# Shaping a helical minibinder around a tyrosine loop

A tyrosine stands on a loop of our target, a bacterial NADP-dependent oxidoreductase domain-containing protein. Beside it lie a leucine and an isoleucine, and a nearby helix carries a histidine and a glutamate. We follow a 93-residue minibinder at this site as a script tries substitutions, each variant built on the best design so far, the parent. All structures and binding effects here are model predictions, and experiments might show something different.

Target sequence: MEKRAFGTTGQQFPILSFGAQRIVDEHGCSEEEAVRIVHRAIEAGVTYFDTAPSYSAGQSEQRLGLALEGRRSDVWIATKTHDRTRDGSWRLLEASLKRLKTDHVDEWRLHNIMTMEELDACFAADGALKALQEAQEQGVVKKLSISGHTNPSVQLEALERFAFDSALVAVSAPDHLIYSFAHEFLPKALERGTAVIGMKVFALGKLAPWYEKALQYTWSLPVSTAIVGMETMDQLERNLAAARSFRPMTEVEQLEFLKEIAHLATPDVLRWKASEWTSGQWYQRP

Starting binder: GLEEEIDEFIREIRELLRSGDPDAKRRMEEKAYHFFDRDVHTTFGKLGGNVDEIARLLERAIERLKRLAEANPELRGVVDRAKSVFERFDALR

Folding the sequences together gives this model.
Amino acid sequence: MEKRAFGTTGQQFPILSFGAQRIVDEHGCSEEEAVRIVHRAIEAGVTYFDTAPSYSAGQSEQRLGLALEGRRSDVWIATKTHDRTRDGSWRLLEASLKRLKTDHVDEWRLHNIMTMEELDACFAADGALKALQEAQEQGVVKKLSISGHTNPSVQLEALERFAFDSALVAVSAPDHLIYSFAHEFLPKALERGTAVIGMKVFALGKLAPWYEKALQYTWSLPVSTAIVGMETMDQLERNLAAARSFRPMTEVEQLEFLKEIAHLATPDVLRWKASEWTSGQWYQRP
Amino acid sequence: GLEEEIDEFIREIRELLRSGDPDAKRRMEEKAYHFFDRDVHTTFGKLGGNVDEIARLLERAIERLKRLAEANPELRGVVDRAKSVFERFDALR
């Protein structure tokens, strides 16, 4: 499985990384199956695991913590804060550490910053960024990150204000045609040495008919890795096979795929692109 | 339809050009960003994903904006935004 540099952090990760949002009851994944899937991913060489406190009311973090007992040093764990305040973010981190059964995480990110108002709140003296910096100074968190999948201009402004180690952004094929992170954000992040992590590879399942092409498209971008959700062992094995056989798409192949799925590049299909997401409510939506 | 949405957008740009607002340039660029990166895609969906039609409409919008920009250099960012979106559709034709 191809490995890539993670920005300027000195880390390398396989192109396939584990999105833990779907190893939960809500997605029909039992606790026992969740543990089996995570163990199999580790055995196959997957080392980057993404979760968040908002994923199924903490069940994602709890199950990842269970699966990682005795394996914590083998993996990179990233979690998030959706609270825009310093104190709220610390409370979320403390709960995350308990659920994950660890005294530290490798990466902590501002979760889904959609608007300049939210960004300003995070950067205020009592904002979430203060918690990120304090947690890093205390050694509880190693690397600092930001995520967003709606508006590249907000994420660009974030990079101007603060040297995040990584950014988690939506870079599915249809994302290229509407508020394109690949066009607007990715070149700037690369110039700054920020690791770019791809998400929404299947566009919330809309790309299922193009499963392997969807993975190939995102991995053909200069992303460090892609976080892929899975709730079954069969999905994990399919993703591993795709990663092992990965060959970059040519420019022509990318354009041909974009033509096939261009009709999906609308706000009513890519719901994270819809207008008027106000702060505080996004984490309650699919 | 889409022609009417472009007419409305251009009317709004003309109003900001006349307004004397010290923030007019920034407001015009924000309107262009939301219009070309999102609102055009809503219309694209209503057109059944017809790339040729949306690209032709964008070409006409760009021509109109370029004429305005000849006398109003502060519109360069608006024109560049429209061209950026057009180029992504044009590559698919």
């Amino acid at each position: 499985m191809e490995k890539r540099a993670f920005g300027t952090t000195g880390q390398q990760f396989p192109i396939l990384s584990f999105g833990a949002q779907r190893i939960v009851d809500e997605h029909g994944c039992s606790e026992e199956e969740a543990v089996r899937i995570v163990h199999r991913a580790i055995e196959a060489g997957v080392t980057y695991f993404d979760t968040a406190p908002s994923y199924s009311a903490g069940q994602s973090e709890q199950r990842l913590g269970l699966a990682l007992e005795g394996r914590r040093s083998d993996v990179w764990i990233a979690t998030k804060t959706h609270d825009r305040t310093r104190d709220g973010s610390w409370r979320l981190l403390e709960a995350s550490l308990k659920r994950l059964k660890t005294d530290h995480v490798d990466e902590w990110r501002l979760h889904n910053i959609m608007t300049m108002e939210e960004l300003d709140a995070c950067f205020a003296a009592d904002g979430a960024l203060k918690a990120l910096q304090e947690a890093q100074e205390q050694g509880v968190v190693k690397k600092l990150s930001i995520s967003g999948h709606t508006n590249p201009s907000v994420q660009l402004e974030a990079l101007e204000r603060f040297a995040f180690d990584s950014a988690l952004v939506a870079v599915s094929a249809p994302d290229h045609l509407i508020y394109s992170f690949a066009h607007e954000f990715l070149p700037k992040a690369l110039e700054r040495g920020t690791a770019v992590i791809g998400m929404k590879v299947f566009a919330l399942g809309k790309l299922a008919p193009w499963y392997e092409k969807a993975l190939q498209y995102t991995w053909s971008l200069p992303v460090s890795t892609a976080i892929v959700g899975m709730e079954t062992m069969d999905q994990l094995e399919r993703n591993l096979a795709a990663a092992r056989s990965f060959r970059p798409m040519t420019e022509v192949e990318q354009l041909e795929f974009l033509k096939e799925i261009a009709h999906l590049a609308t706000p009513d299909v890519l719901r994270w692109k819809a207008s008027e997401w106000t702060s505080g409510q996004w984490y309650q939506r699919p | 339809g889409l022609e009417e949405e472009i007419d409305e957008f251009i009317r709004e740009i003309r109003e900001l050009l006349r307004s004397g607002d010290p923030d007019a340039k920034r407001r015009m660029e924000e309107k262009a960003y939301h219009f070309f990166d999102r609102d055009v895609h809503t219309t694209f969906g209503k057109l059944g994903g017809n790339v040729d039609e949306i690209a032709r409409l964008l070409e006409r919008a760009i021509e109109r904006l370029k004429r305005l920009a000849e006398a109003n250099p502060e519109l360069r960012g608006v024109v560049d935004r429209a061209k950026s979106v057009f180029e992504r559709f044009d590559a698919l034709r």

At the start, the binder's helix 2 surrounds that tyrosine, Y179, with Y33, H34, D37 and R38. Further along, H41 meets the target's L177 and I178, and F44 rests against its A262 and H263. From binder helix 4, R81 and R88 form salt bridges with the target's E184, while L92 nestles among its L177, L258 and K259.

## L92K

With L92K, the binder is far less likely to bind, by the model. The parent's leucine, on helix 4, lies against the target's L177, L258 and K259, whereas the variant cannot be placed reliably at all. A plausible reason is that lysine brings a charge into a greasy patch, next to another lysine. L92 stays.

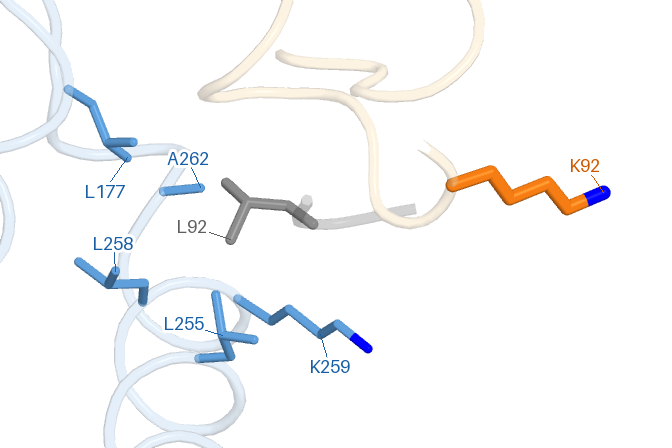
L92K laid onto the parent's pose near target L177, L258 and K259, with the old side chain gray, the new one orange and target residues blue. Only one of the repeated predictions is pictured each time, with dashes for its possible hydrogen bonds; the text counts only contacts that most of the models share.

## Y33V

Y33V leaves the predicted chance of binding about the same. The tyrosine on helix 2 hydrogen bonds to the target's N151 and the backbone of S153, and leans on S153 and Y179. Valine, short and without a hydroxyl, only grazes Y179. The contacts don't explain why so much can go at so little cost. With no gain, the parent keeps Y33.

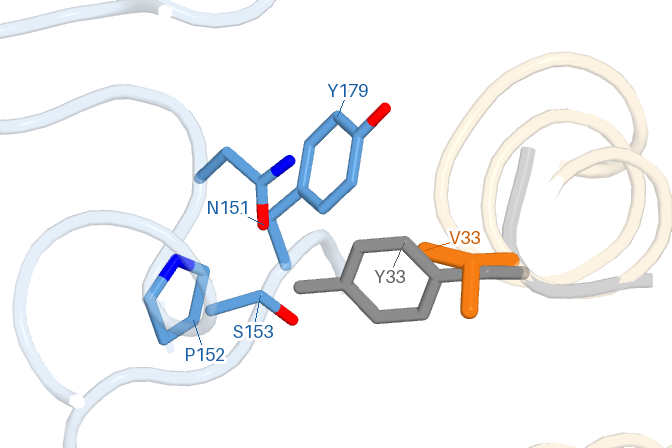
Y33V beside target N151, P152, S153 and Y179.

## F44K

The model makes F44K less likely to bind. On helix 2, phenylalanine covers the target's A262 and H263. Lysine instead hydrogen bonds to the A262 backbone and touches A265, and elsewhere the binder's R88 loses its salt bridge with E184. The new hydrogen bond seems poor compensation for a broad ring and that charge pair, and F44 remains.

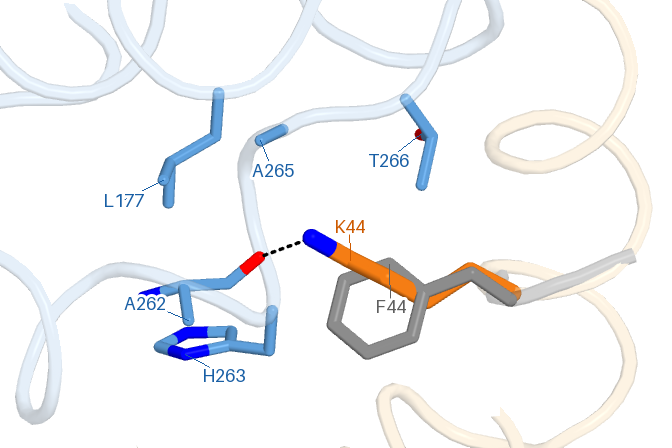
F44K with target A262, H263 and A265.

## D37P, H41F, S84D and R88A

Together, D37P, H41F, S84D and R88A make the design much less likely to bind, by the model, and no dependable pose emerges. In the parent, D37 touches the target's Y179, H41 meets L177 and I178, S84 skims H183 and E184, and R88 engages H176, H183 and E184.

There are several suspects. Proline can distort helix 2, aspartate at 84 puts a negative charge near E184, and alanine at 88 cannot make a salt bridge. The variant cannot separate these effects, and none of its substitutions is kept.

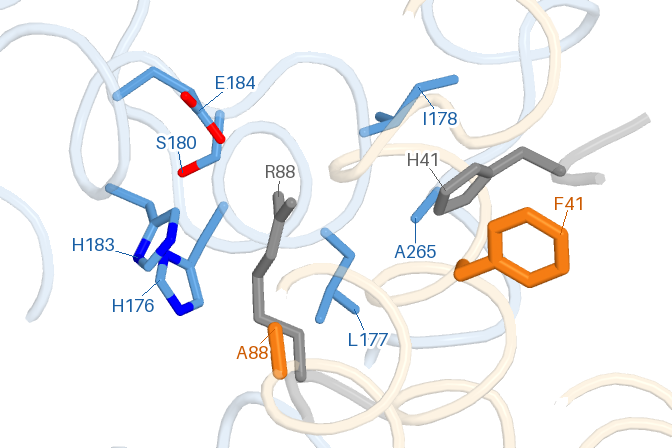
H41F and R88A laid onto the parent's pose near target H176, L177, I178, H183 and E184.

## A91I

A91I is more likely to bind, according to the model. Alanine on helix 4 only brushes the target's L255 and K259, while isoleucine reaches far enough to settle against L255. The added hydrophobic contact probably accounts for the gain, which comes even though the binder's R88 loses its hydrogen bond to the H176 backbone. This variant becomes the parent.

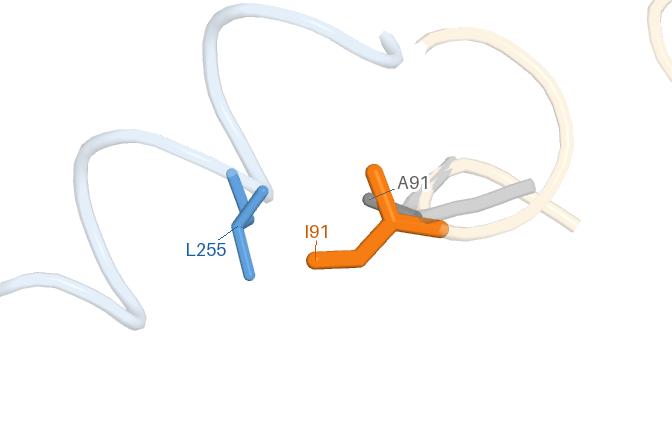
A91I next to target L255.

## R88F

Predicted binding becomes far less likely with R88F. The arginine on helix 4 lies along the target's H183 and pairs with E184; with phenylalanine, the model finds no trustworthy arrangement of the two proteins. The ring cannot balance the glutamate's charge, and its rigid bulk may fit this polar spot poorly. R88 is retained.

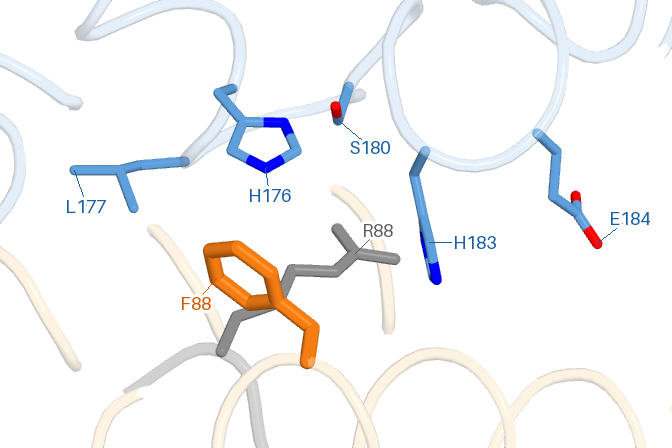
R88F among target H176, L177, S180, H183 and E184.

## G45N

G45N lowers the modelled likelihood of binding. Glycine on helix 2 hardly reaches the target's T266. Asparagine presses against it and hydrogen bonds to D268, and the binder's R88 regains its bond to the H176 backbone. These additions don't explain the decline, a reminder that a richer set of contacts need not make a better design. The glycine stays.

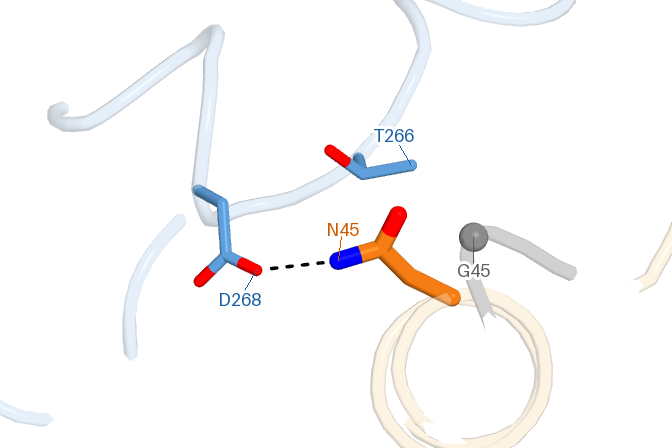
G45N facing target T266 and D268.

## G45A, R81K, R88Q and L92F

The combination of G45A, R81K, R88Q and L92F is far less likely to bind, by the model, which cannot settle on a pose. It alters both arginines that pair with the target's E184: lysine keeps the charge at 81, but glutamine gives it up at 88. It also puts a larger ring where leucine fits among the target's L177, L258 and K259, and adds a methyl group near T266. No single substitution can be blamed, and the parent is unchanged.

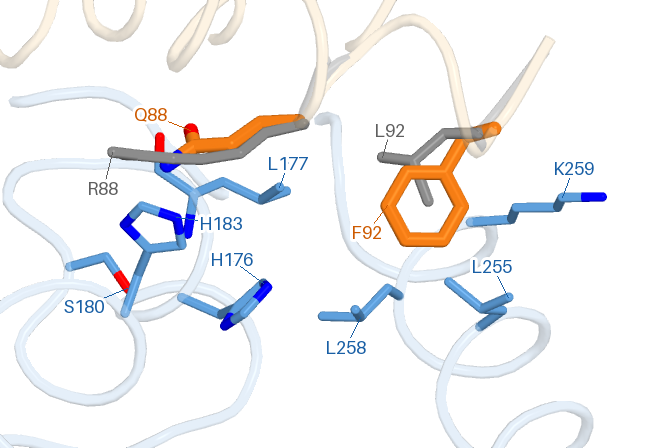
R88Q and L92F laid onto the parent's pose near target H176, L177, H183, L258 and K259.

## L92V

By the model, L92V is less likely to bind. Valine still touches the target's L258 and K259 and picks up A262, but it no longer reaches L177. A backbone hydrogen bond between the binder's D37 and the target's Y179 also disappears. Taken with the lysine result, this suggests that position 92 needs both nonpolar character and leucine's reach, so L92 is kept.

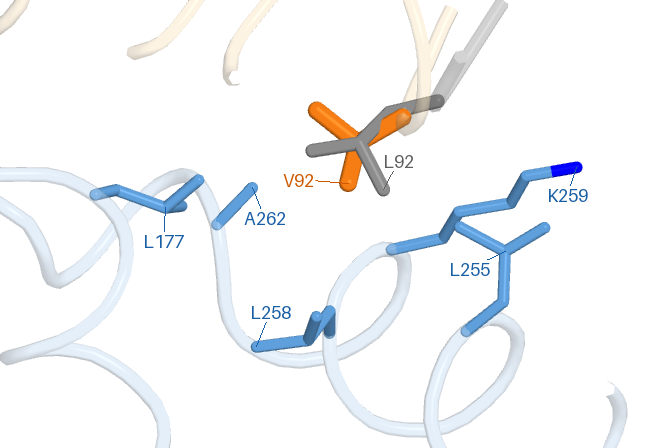
L92V amid target L177, L258, K259 and A262.

## F44L

F44L also comes out less likely to bind in the prediction. Where phenylalanine rests on the target's A262 and H263, leucine makes no lasting contact. Since both lysine and leucine fall short, the ring's size and flat shape seem to matter more than greasiness alone. The parent holds on to F44.

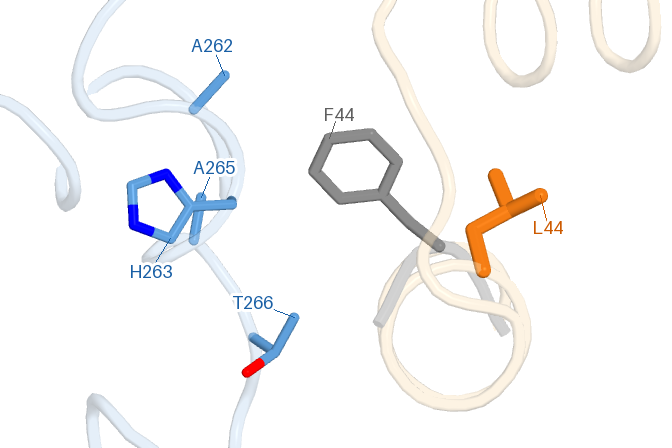
F44L near target A262, H263, A265 and T266.

## R88S

With R88S, the model judges binding less likely. Serine is too short to replace arginine's contact with the target's H183 or its salt bridge with E184, and it has no stable partner across the interface. The penalty is milder than with phenylalanine, perhaps because a small residue leaves a gap without crowding anything. Both results point to a long, positive side chain, and R88 stays.

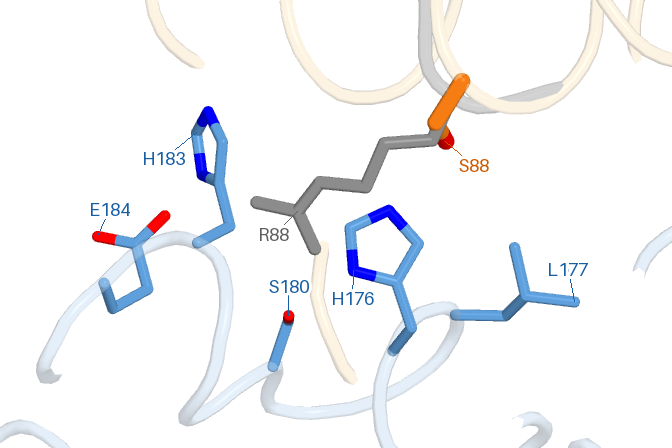
R88S opposite target H176, H183 and E184.

## Y33V with I91 in place

Tried on the parent that carries I91, Y33V is less likely to bind, by the model. Valine keeps contact with the target's Y179 but gives up the hydrogen bond to N151 and the contact with S153. Nearby, the binder's D37 shifts its hydrogen bonding to the Y179 backbone and is no longer close to E184.

This same substitution was neutral earlier, so the tyrosine's value appears to depend on the rest of the design, though the contacts don't show why. Y33 is kept.

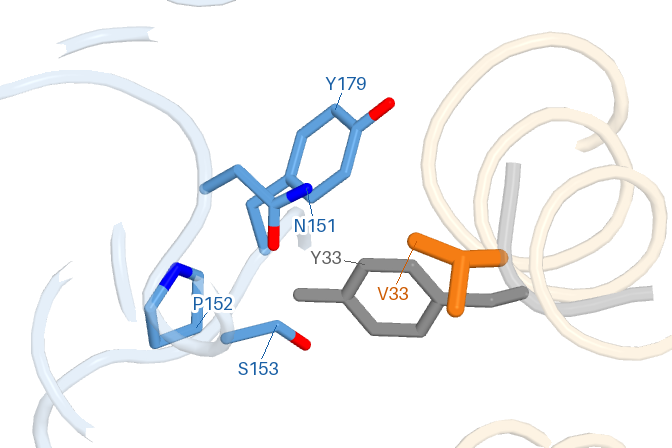
Y33V with target N151, S153 and Y179.

## H41L

H41L raises the predicted likelihood of binding. Histidine on helix 2 hydrogen bonds to the backbone of the target's L177 and touches both L177 and I178. Leucine keeps only the I178 contact, but helix 4 gains: the binder's F89 now meets L177, and R88 lies against H176 and hydrogen bonds to its backbone.

A nonpolar side chain may suit this hydrophobic part of the loop and let helix 4 sit more snugly. The variant takes over as parent.

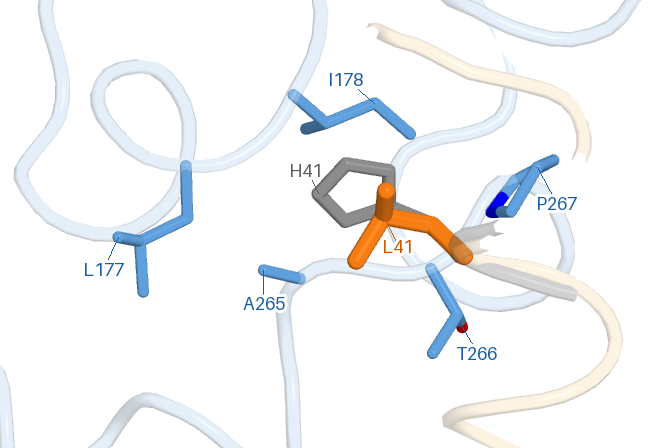
H41L beside target L177, I178, A265, T266 and P267.

## D37E, V51I, R60E and S84R

Made together, D37E, V51I, R60E and S84R are more likely to bind, by the model, and all are carried forward. On helix 4, serine at 84 only skims the target's H183 and E184, whereas arginine hydrogen bonds to the side chain and backbone of H183 and forms a salt bridge with E184. On helix 3, isoleucine at 51 turns a faint touch of A262 into close contact with K259 and A262. Position 60 has no regular target contact either way.

Glutamate at 37, like aspartate, lies against the target's Y179, bonds to its backbone and sits near the like-charged E184. Elsewhere, the binder's R38 gains P267, R88 trades its H176 hydrogen bond for one to H183, and F44 loses H263. R84 and I51 are appealing explanations, but no variant isolates either.

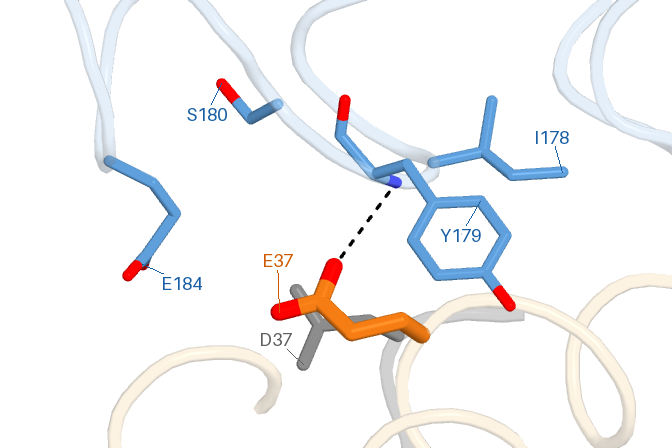
D37E near target I178, Y179, S180 and E184.

## The resulting design

That last variant is the best overall, carrying D37E, H41L, V51I, R60E, S84R and A91I. The model rates it far more likely to bind than the starting design and is confident in its interface.

Final binder: GLEEEIDEFIREIRELLRSGDPDAKRRMEEKAYHFFERDVLTTFGKLGGNIDEIARLLEEAIERLKRLAEANPELRGVVDRAKRVFERFDILR

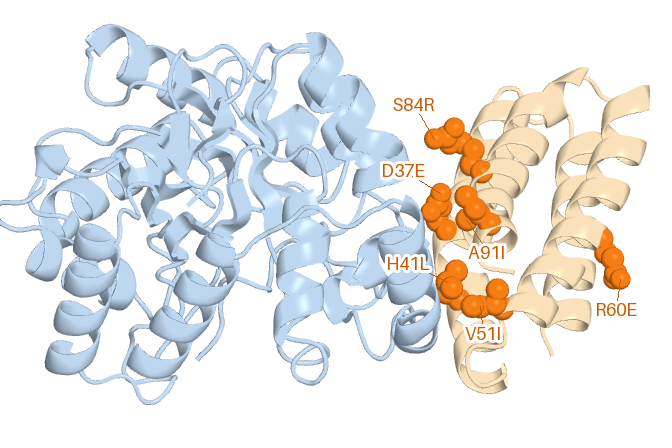
The whole final complex, with the target pale blue, the binder pale orange and the side chains that differ from the start as orange spheres.

## What this target wants

The predictions favor long, positive side chains facing the target's H183 and E184. Arginine at binder position 88 has the most direct support, with R81 and R84 alongside it. Around the target's Y179, they favor keeping Y33, which also reaches N151 and S153, while H34, E37 and R38 supply hydrogen bonds to the tyrosine.

The rest of the site calls for well-fitted hydrophobic residues: leucine at 41 against the target's I178, leucine at 92 against L177 and L258, isoleucine at 91 against L255, and phenylalanine at 44 over A262, with I51 nearby. The substitutions to avoid, by the model, are lysine or valine at 92, lysine or leucine at 44, phenylalanine or serine at 88, and asparagine at 45, despite its extra hydrogen bond.